Client: My target is a DUF4258 domain-containing protein from Cyanophyceae: MRRLGLAKLGFMGILFGINWLSMGQAWGQSIPRIKTGVMYPQVRQELLSRGWILLPNASLLESPRLKPLERYLLNQQGYSELYGCELSGVDLCAFRFQSRKGDVLEISTVHLSVTPDGTILSWTRRRPAK

My starting design is this 71-residue minibinder: DEAEEEILAEVAADFDFDEDEKEMLRLLIRLLRGEYEELGEPEASPEEIVRKLKDFVRRDPELFKRLVRRQ

Co-folded model of the target and the binder:
């Protein structure tokens, strides 16, 4: 009974409060200041808090032959946004996020024995084709 | 820094890198050396860093060029 009566006014207030949080989430489509050498888990948390969406790589997730680093990042750390890794002298990985408007942010990371979750090397943002 | 530039010069001896490629290599050298305090001890010696970077560029030059273009 109270929820139905309060729900109309309280729901409007909650919805406006949620909408203001969603407007903050729209501002969260900005890219945090990503710097070379920053730890990937920190950047990941900031991107998620700003409303970036994890962009999984279905081909990698379905692969029967995950590289050991890919398995660690996907299965143990749960970084489903992993696009893949190359282990060719330097252990390099790519992670992808998508904005609400469909922009793709790709983050390249270097993985060292002391920083197995990766540190930022570089990043790029691509807009979808019109 | 002087050590970074010495490593870069040795890697570049076998290749003809443009300035954008050199800048990417500087970033990789800094990370591999572990110079950021949060990273702790250096991951590898200067000689090993040179070997790793030469191997990377030789084995996967298209990935390296993609990293450079995506800066």
């Amino acid at each position: 009974m109270r929820r139905l009566g309060l729900a109309k006014l309280g729901f409007m207030g909650i919805l406006f409060g949620i909408n203001w949080l969603s407007m903050g989430q729209a501002w969260g489509q900005s890219i945090p200041r990503i710097k070379t050498g920053v730890m990937y888990p920190q950047v990941r948390q900031e991107l998620l808090s700003r409303g970036w969406i994890l962009l999984p790589n279905a081909s990698l997730l379905e692969s029967p032959r995950l590289k050991p680093l890919e398995r660690y990042l996907l299965n143990q750390q749960g970084y489903s946004e992993l696009y893949g890794c190359e282990l060719s002298g330097v252990d390099l990985c790519a992670f992808r996020f998508q904005s609400r408007k469909g922009d793709v942010l790709e983050i390249s990371t270097v993985h060292l024995s002391v920083t197995p979750d990766g540190t930022i090397l570089s990043w790029t943002r691509r807009r979808p084709a019109k | 820094d002087e050590a970074e530039e010495e490593i870069l010069a040795e890697v570049a001896a076998d290749f003809d890198f443009d300035e954008d490629e050199k800048e990417m290599l500087r970033l990789l050298i800094r990370l591999l050396r572990g110079e950021y305090e949060e990273l702790g001890e250096p991951e590898a010696s200067p000689e090993e860093i040179v070997r790793k970077l030469k191997d990377f560029v030789r084995r996967d030059p298209e990935l390296f060029k993609r990293l450079v273009r995506r800066q």

Where does it sit?

Consultant: Its helices cover target strand residues, including L92, V110 and L121, while its loops reach the target's G37 and S113. All structures and binding outcomes here come from computation rather than measurement. Each mutant is compared with the template, the best design so far.

Client: What about L to M at position 39, E to K at 43 and K to I at 52?

Consultant: Predicted binding is greatly reduced, and no reliable pose emerges. Losing the binder's E43 hydrogen bonds to target S113 may contribute, but the mutations cannot be separated.

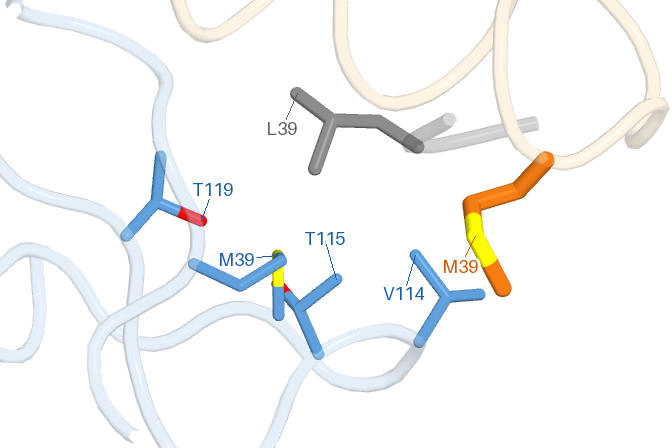
L to M at position 39 near target M39 and T115, with the old side chain gray, the new orange and target residues blue. Throughout, dashed lines are the polar contacts of just the one model drawn; the text follows the consensus of the predictions, so the two can differ.

Client: M to E at position 24 and F to H at 56?

Consultant: This mutant is predicted to bind far worse and cannot be placed reliably. Binder M24 lies against target L121, where burying a charge is probably costly, though F56's contacts with target V90 and L92 are also at stake.

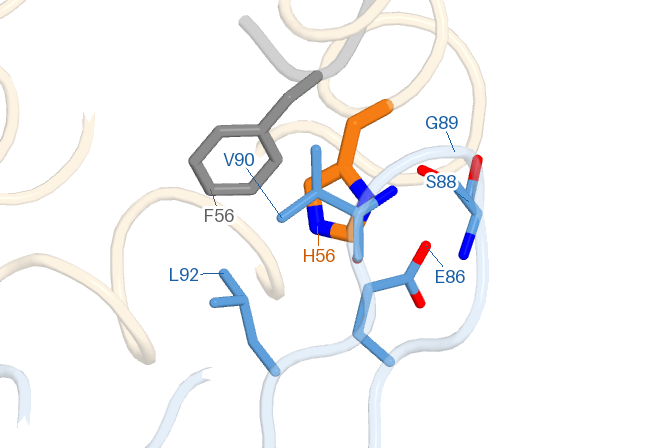
F to H at position 56 near target V90 and L92.

Client: L to I at position 31?

Consultant: Predicted binding is greatly improved, making this the template. Isoleucine keeps leucine's contacts with target T36, V110 and L121 and adds T119. Branching nearer the backbone apparently fits this largely hydrophobic patch better.

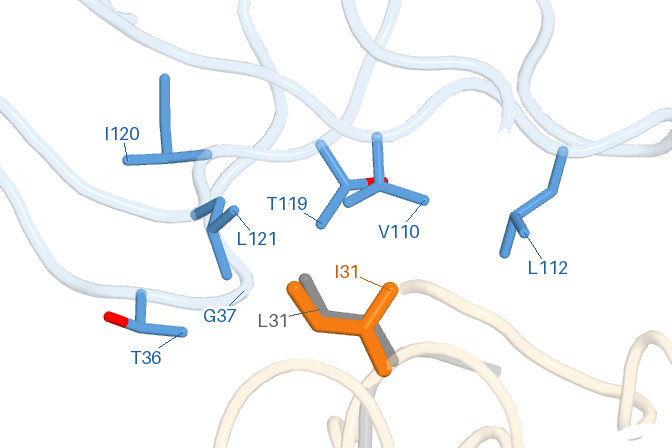
L to I at position 31 among target V110, T119 and L121.

Client: D to E at position 55 and R to Q at 70?

Consultant: The pair is predicted to be helpful, and both enter the template. Arginine has a salt bridge to target E106 but sits near the positive R96 and R126. Neutral glutamine hydrogen-bonds to target E106, S108 and S122, while the binder's longer E55 reaches target S88 and G89. Either mutation could explain the gain.

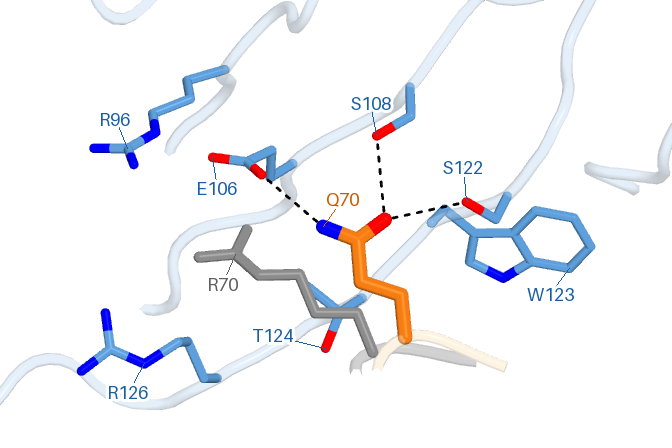
R to Q at position 70 near target E106, S108 and S122.

Client: M to W at position 24, L to I at 27 and R to T at 59?

Consultant: Together they are predicted to be harmful. Tryptophan still meets target L121 and threonine settles against S88, but binder I31, L63 and L67 each lose a contact, suggesting disturbed packing.

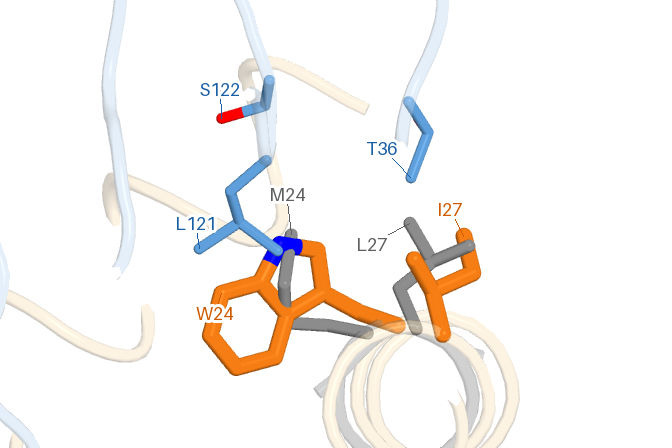
M to W at position 24 and L to I at 27 near target T36 and L121.

Client: L to Y at position 27, F to L at 56 and R to Y at 59?

Consultant: They are predicted to destabilize the complex severely, leaving no dependable pose. Binder L27 and R59 only graze the target, so tyrosines might crowd it, but the cause is uncertain.

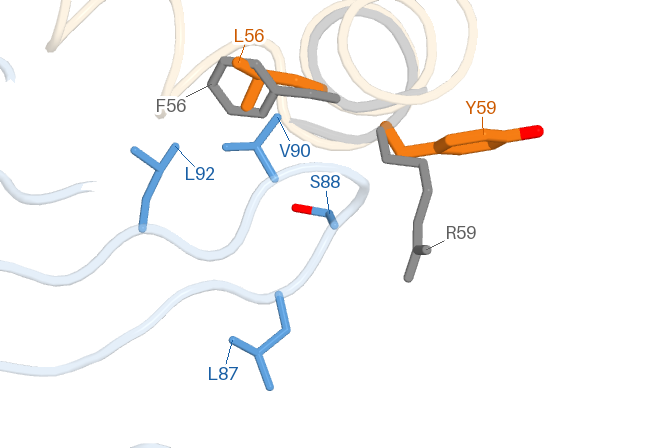
F to L at position 56 and R to Y at 59, overlaid on the template's pose near target S88 and L92.

Client: E to A at position 38?

Consultant: Predicted binding is sharply reduced. Glutamate rests on target M39, whereas alanine makes no lasting contact. Binder Y36 and I31 also lose contacts, so E38 may help position its loop.

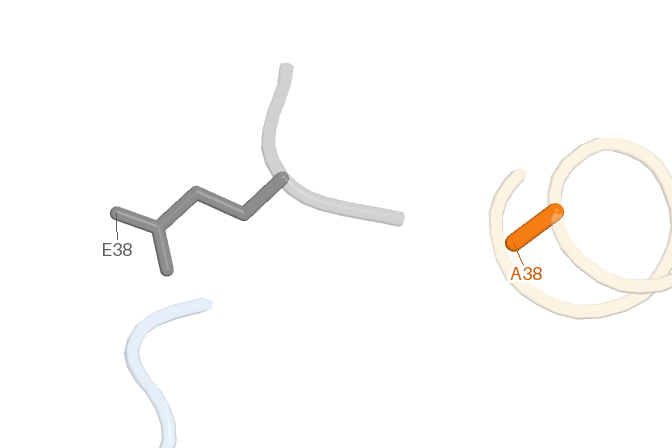
E to A at position 38, with the old binder overlaid on the new pose.

Client: L to H at position 28 and L to D at 39?

Consultant: The mutant is predicted to bind much worse, with no trustworthy pose. Binder L28 touches target L121, and binder L39 touches target M39 and L112. Polar replacements plausibly suit these hydrophobic partners poorly.

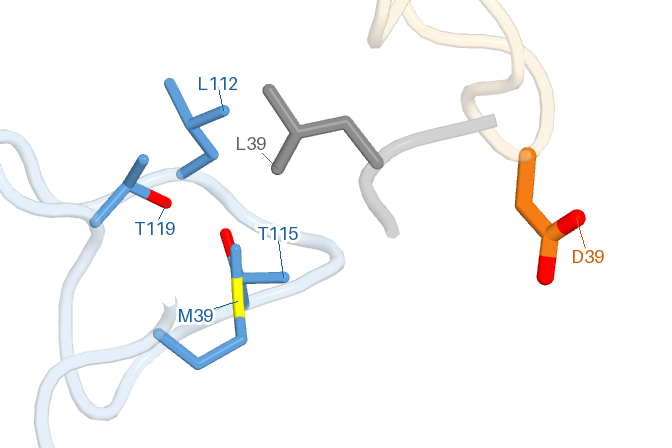
L to D at position 39, overlaid on the template's pose near target M39 and L112.

Client: L to A at position 32, F to Y at 56 and R to T at 59?

Consultant: These are predicted to be very harmful. Without a credible pose, I can only speculate: tyrosine adds a hydroxyl near target V90 and L92, and trimming L32 may loosen the binder's core.

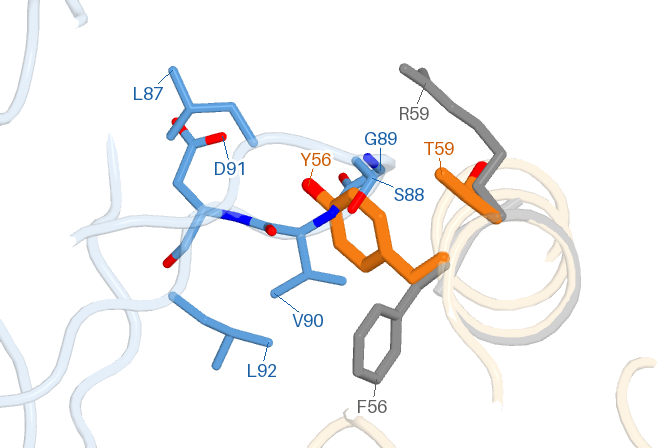
F to Y at position 56 and R to T at 59, overlaid on the template's pose near target S88 and V90.

Client: E to G at position 43?

Consultant: Predicted binding is reduced. Glycine gives up glutamate's packing against target L112 and its hydrogen bonds to S113, which probably anchor this binder loop.

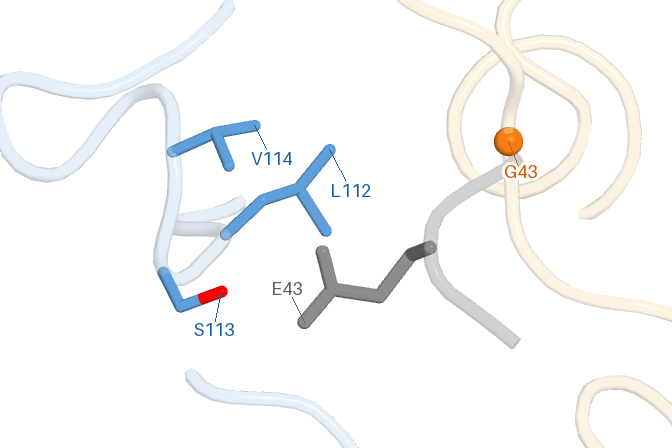
E to G at position 43 near target L112 and S113.

Client: F to L at position 56, D to N at 60 and K to R at 65?

Consultant: This mutant is predicted to bind better and becomes the template. Asparagine replaces a negative charge beside target E86 with a hydrogen bond to it, a plausible but unisolated cause. Leucine keeps the backbone hydrogen bond to target S88 and the contact with L92, while position 65 has no steady partner.

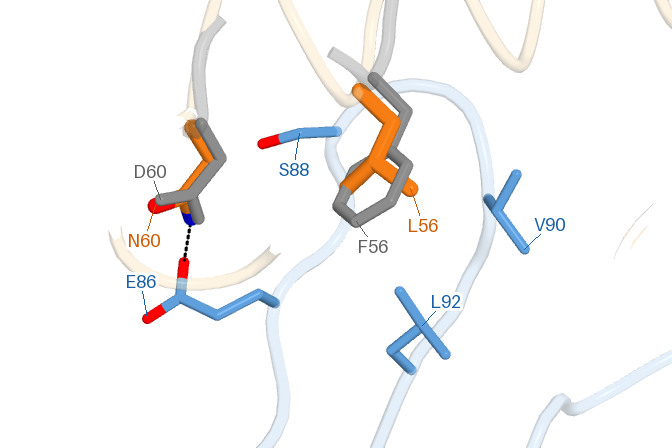
F to L at position 56 and D to N at 60 near target E86 and L92.

Client: E to T at position 55 and L to H at 56?

Consultant: Predicted binding is essentially unchanged, so the template stays. Threonine keeps target G89 but loses S88. Histidine lacks the backbone hydrogen bond yet covers target V90 and L92, suggesting some tolerance here.

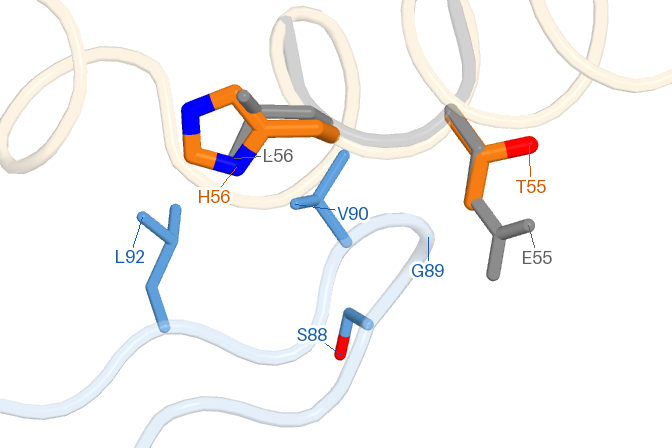
E to T at position 55 and L to H at 56 near target G89 and L92.

Client: L to F at position 39?

Consultant: It is predicted to be harmless, but is not kept. Phenylalanine loses leucine's contacts with target M39, L112, T115 and T119, so these appear dispensable.

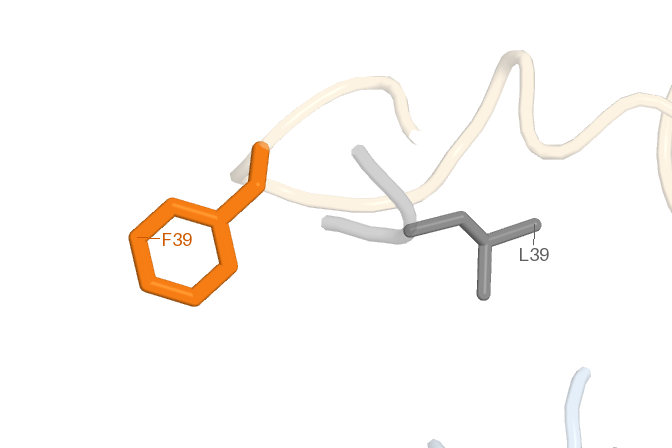
L to F at position 39, with the old binder overlaid on the new pose.

Client: I to Y at position 31 and L to N at 32?

Consultant: The pair is predicted to destabilize the complex greatly, and its placement is uncertain. Tyrosine may be too large for isoleucine's spot against target V110 and L121, and asparagine may weaken the binder's helix.

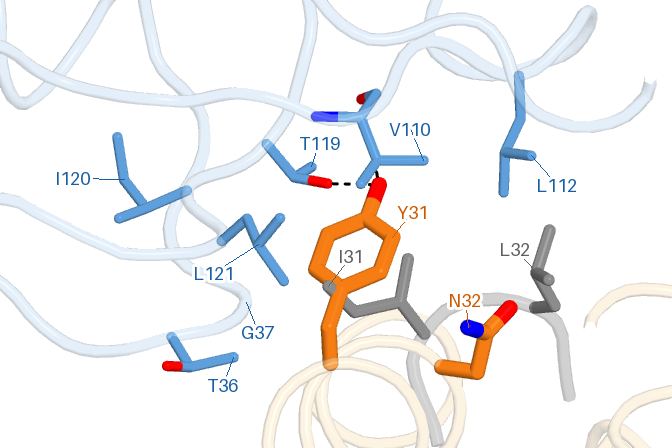
I to Y at position 31 and L to N at 32 near target V110 and L121.

Client: Y to H at position 36 and N to T at 60?

Consultant: Predicted binding is much reduced. Histidine keeps target T36 and G37 and even adds a hydrogen bond. However, threonine bonds to target S88 instead of E86, and binder I31 loses target L121, which may matter more.

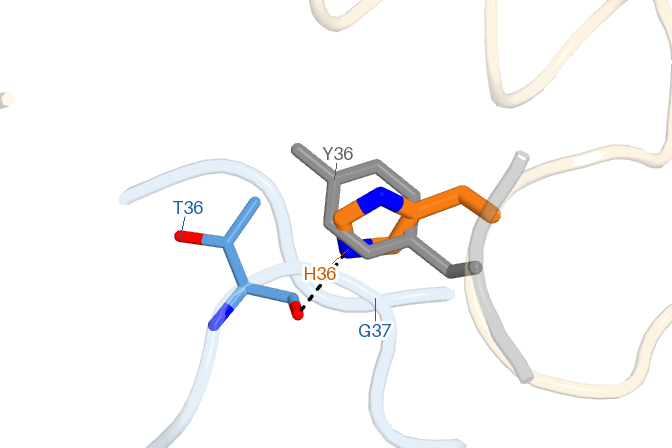
Y to H at position 36 near target T36 and G37.

Client: K to Q at position 52?

Consultant: That is predicted to be harmful. Both side chains touch target G89, so local contacts do not explain it, though binder I31 and E43 slip off target L112.

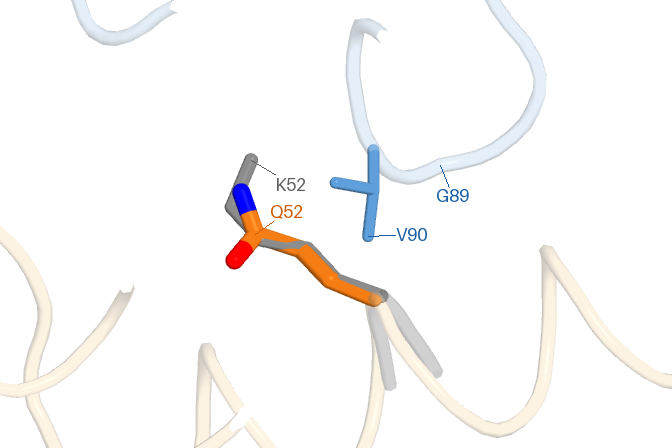
K to Q at position 52 near target G89 and V90.

Client: E to M at position 43, R to Q at 59 and L to Y at 63?

Consultant: This one is predicted to bind worse. Glutamine meets target S88 and tyrosine retains E86 and L92. Methionine still touches target L112 but lacks the hydrogen bonds to S113, a likely cost.

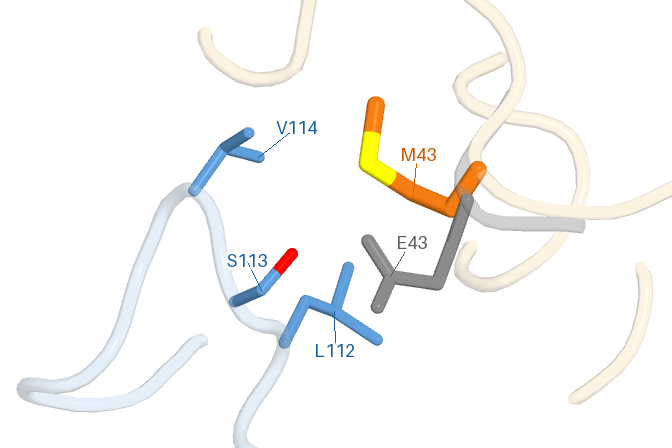
E to M at position 43 near target L112, S113 and V114.

Client: I to F at position 31, Y to N at 36 and E to Q at 55?

Consultant: Predicted binding is heavily reduced. Glutamine preserves its position's contacts, but asparagine leaves target T36 and G37, which phenylalanine now touches in place of L112. Binder E43 also loses its hydrogen bonds, suggesting a displaced loop.

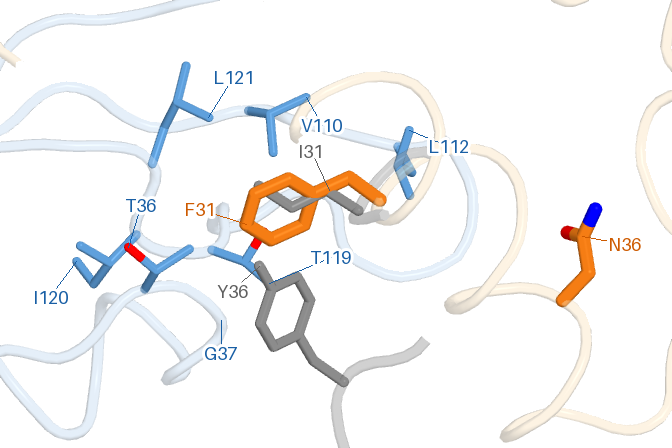
I to F at position 31 and Y to N at 36 near target T36, G37 and V110.

Client: Which design is best overall?

Consultant: The one carrying I31, E55, L56, N60, R65 and Q70, predicted to bind far better than the start, with a confidently modelled interface: DEAEEEILAEVAADFDFDEDEKEMLRLLIRILRGEYEELGEPEASPEEIVRKLKELVRRNPELFRRLVRQQ

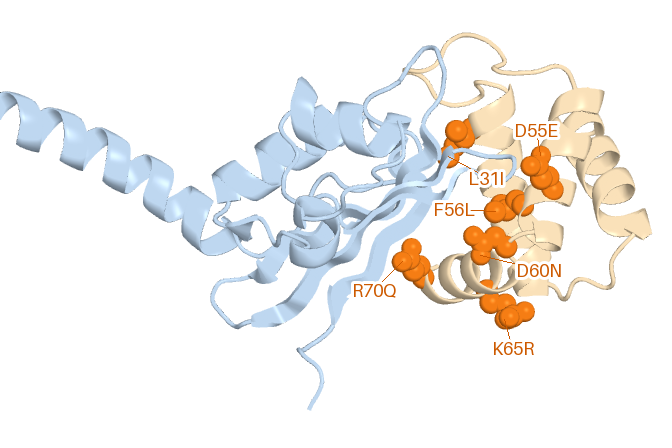
The final complex, with the target pale blue, the binder pale orange and mutated side chains as orange spheres.

Client: What does this target want from a binder?

Consultant: The predictions favor a hydrophobic center, with binder M24, L28, I31 and L67 around target L121, and binder L56 and L63 on target L92. Isoleucine at 31 is the only gain traced to a single mutation.

Around that center, they favor neutral amides at binder positions 60 and 70, hydrogen-bonding to target E86 and E106, although both arrive alongside other mutations. They also favor keeping the binder's E38 against target M39, its E43 bonded to target S113, its K52 and probably its Y36. Positions 39, 55 and 56 allow some variation.

Avoid stripping the side chains at 38 and 43. On the weaker evidence of combined mutations, also avoid aromatic rings at 31, polar residues facing target L121, and charges placed beside like charges on the target.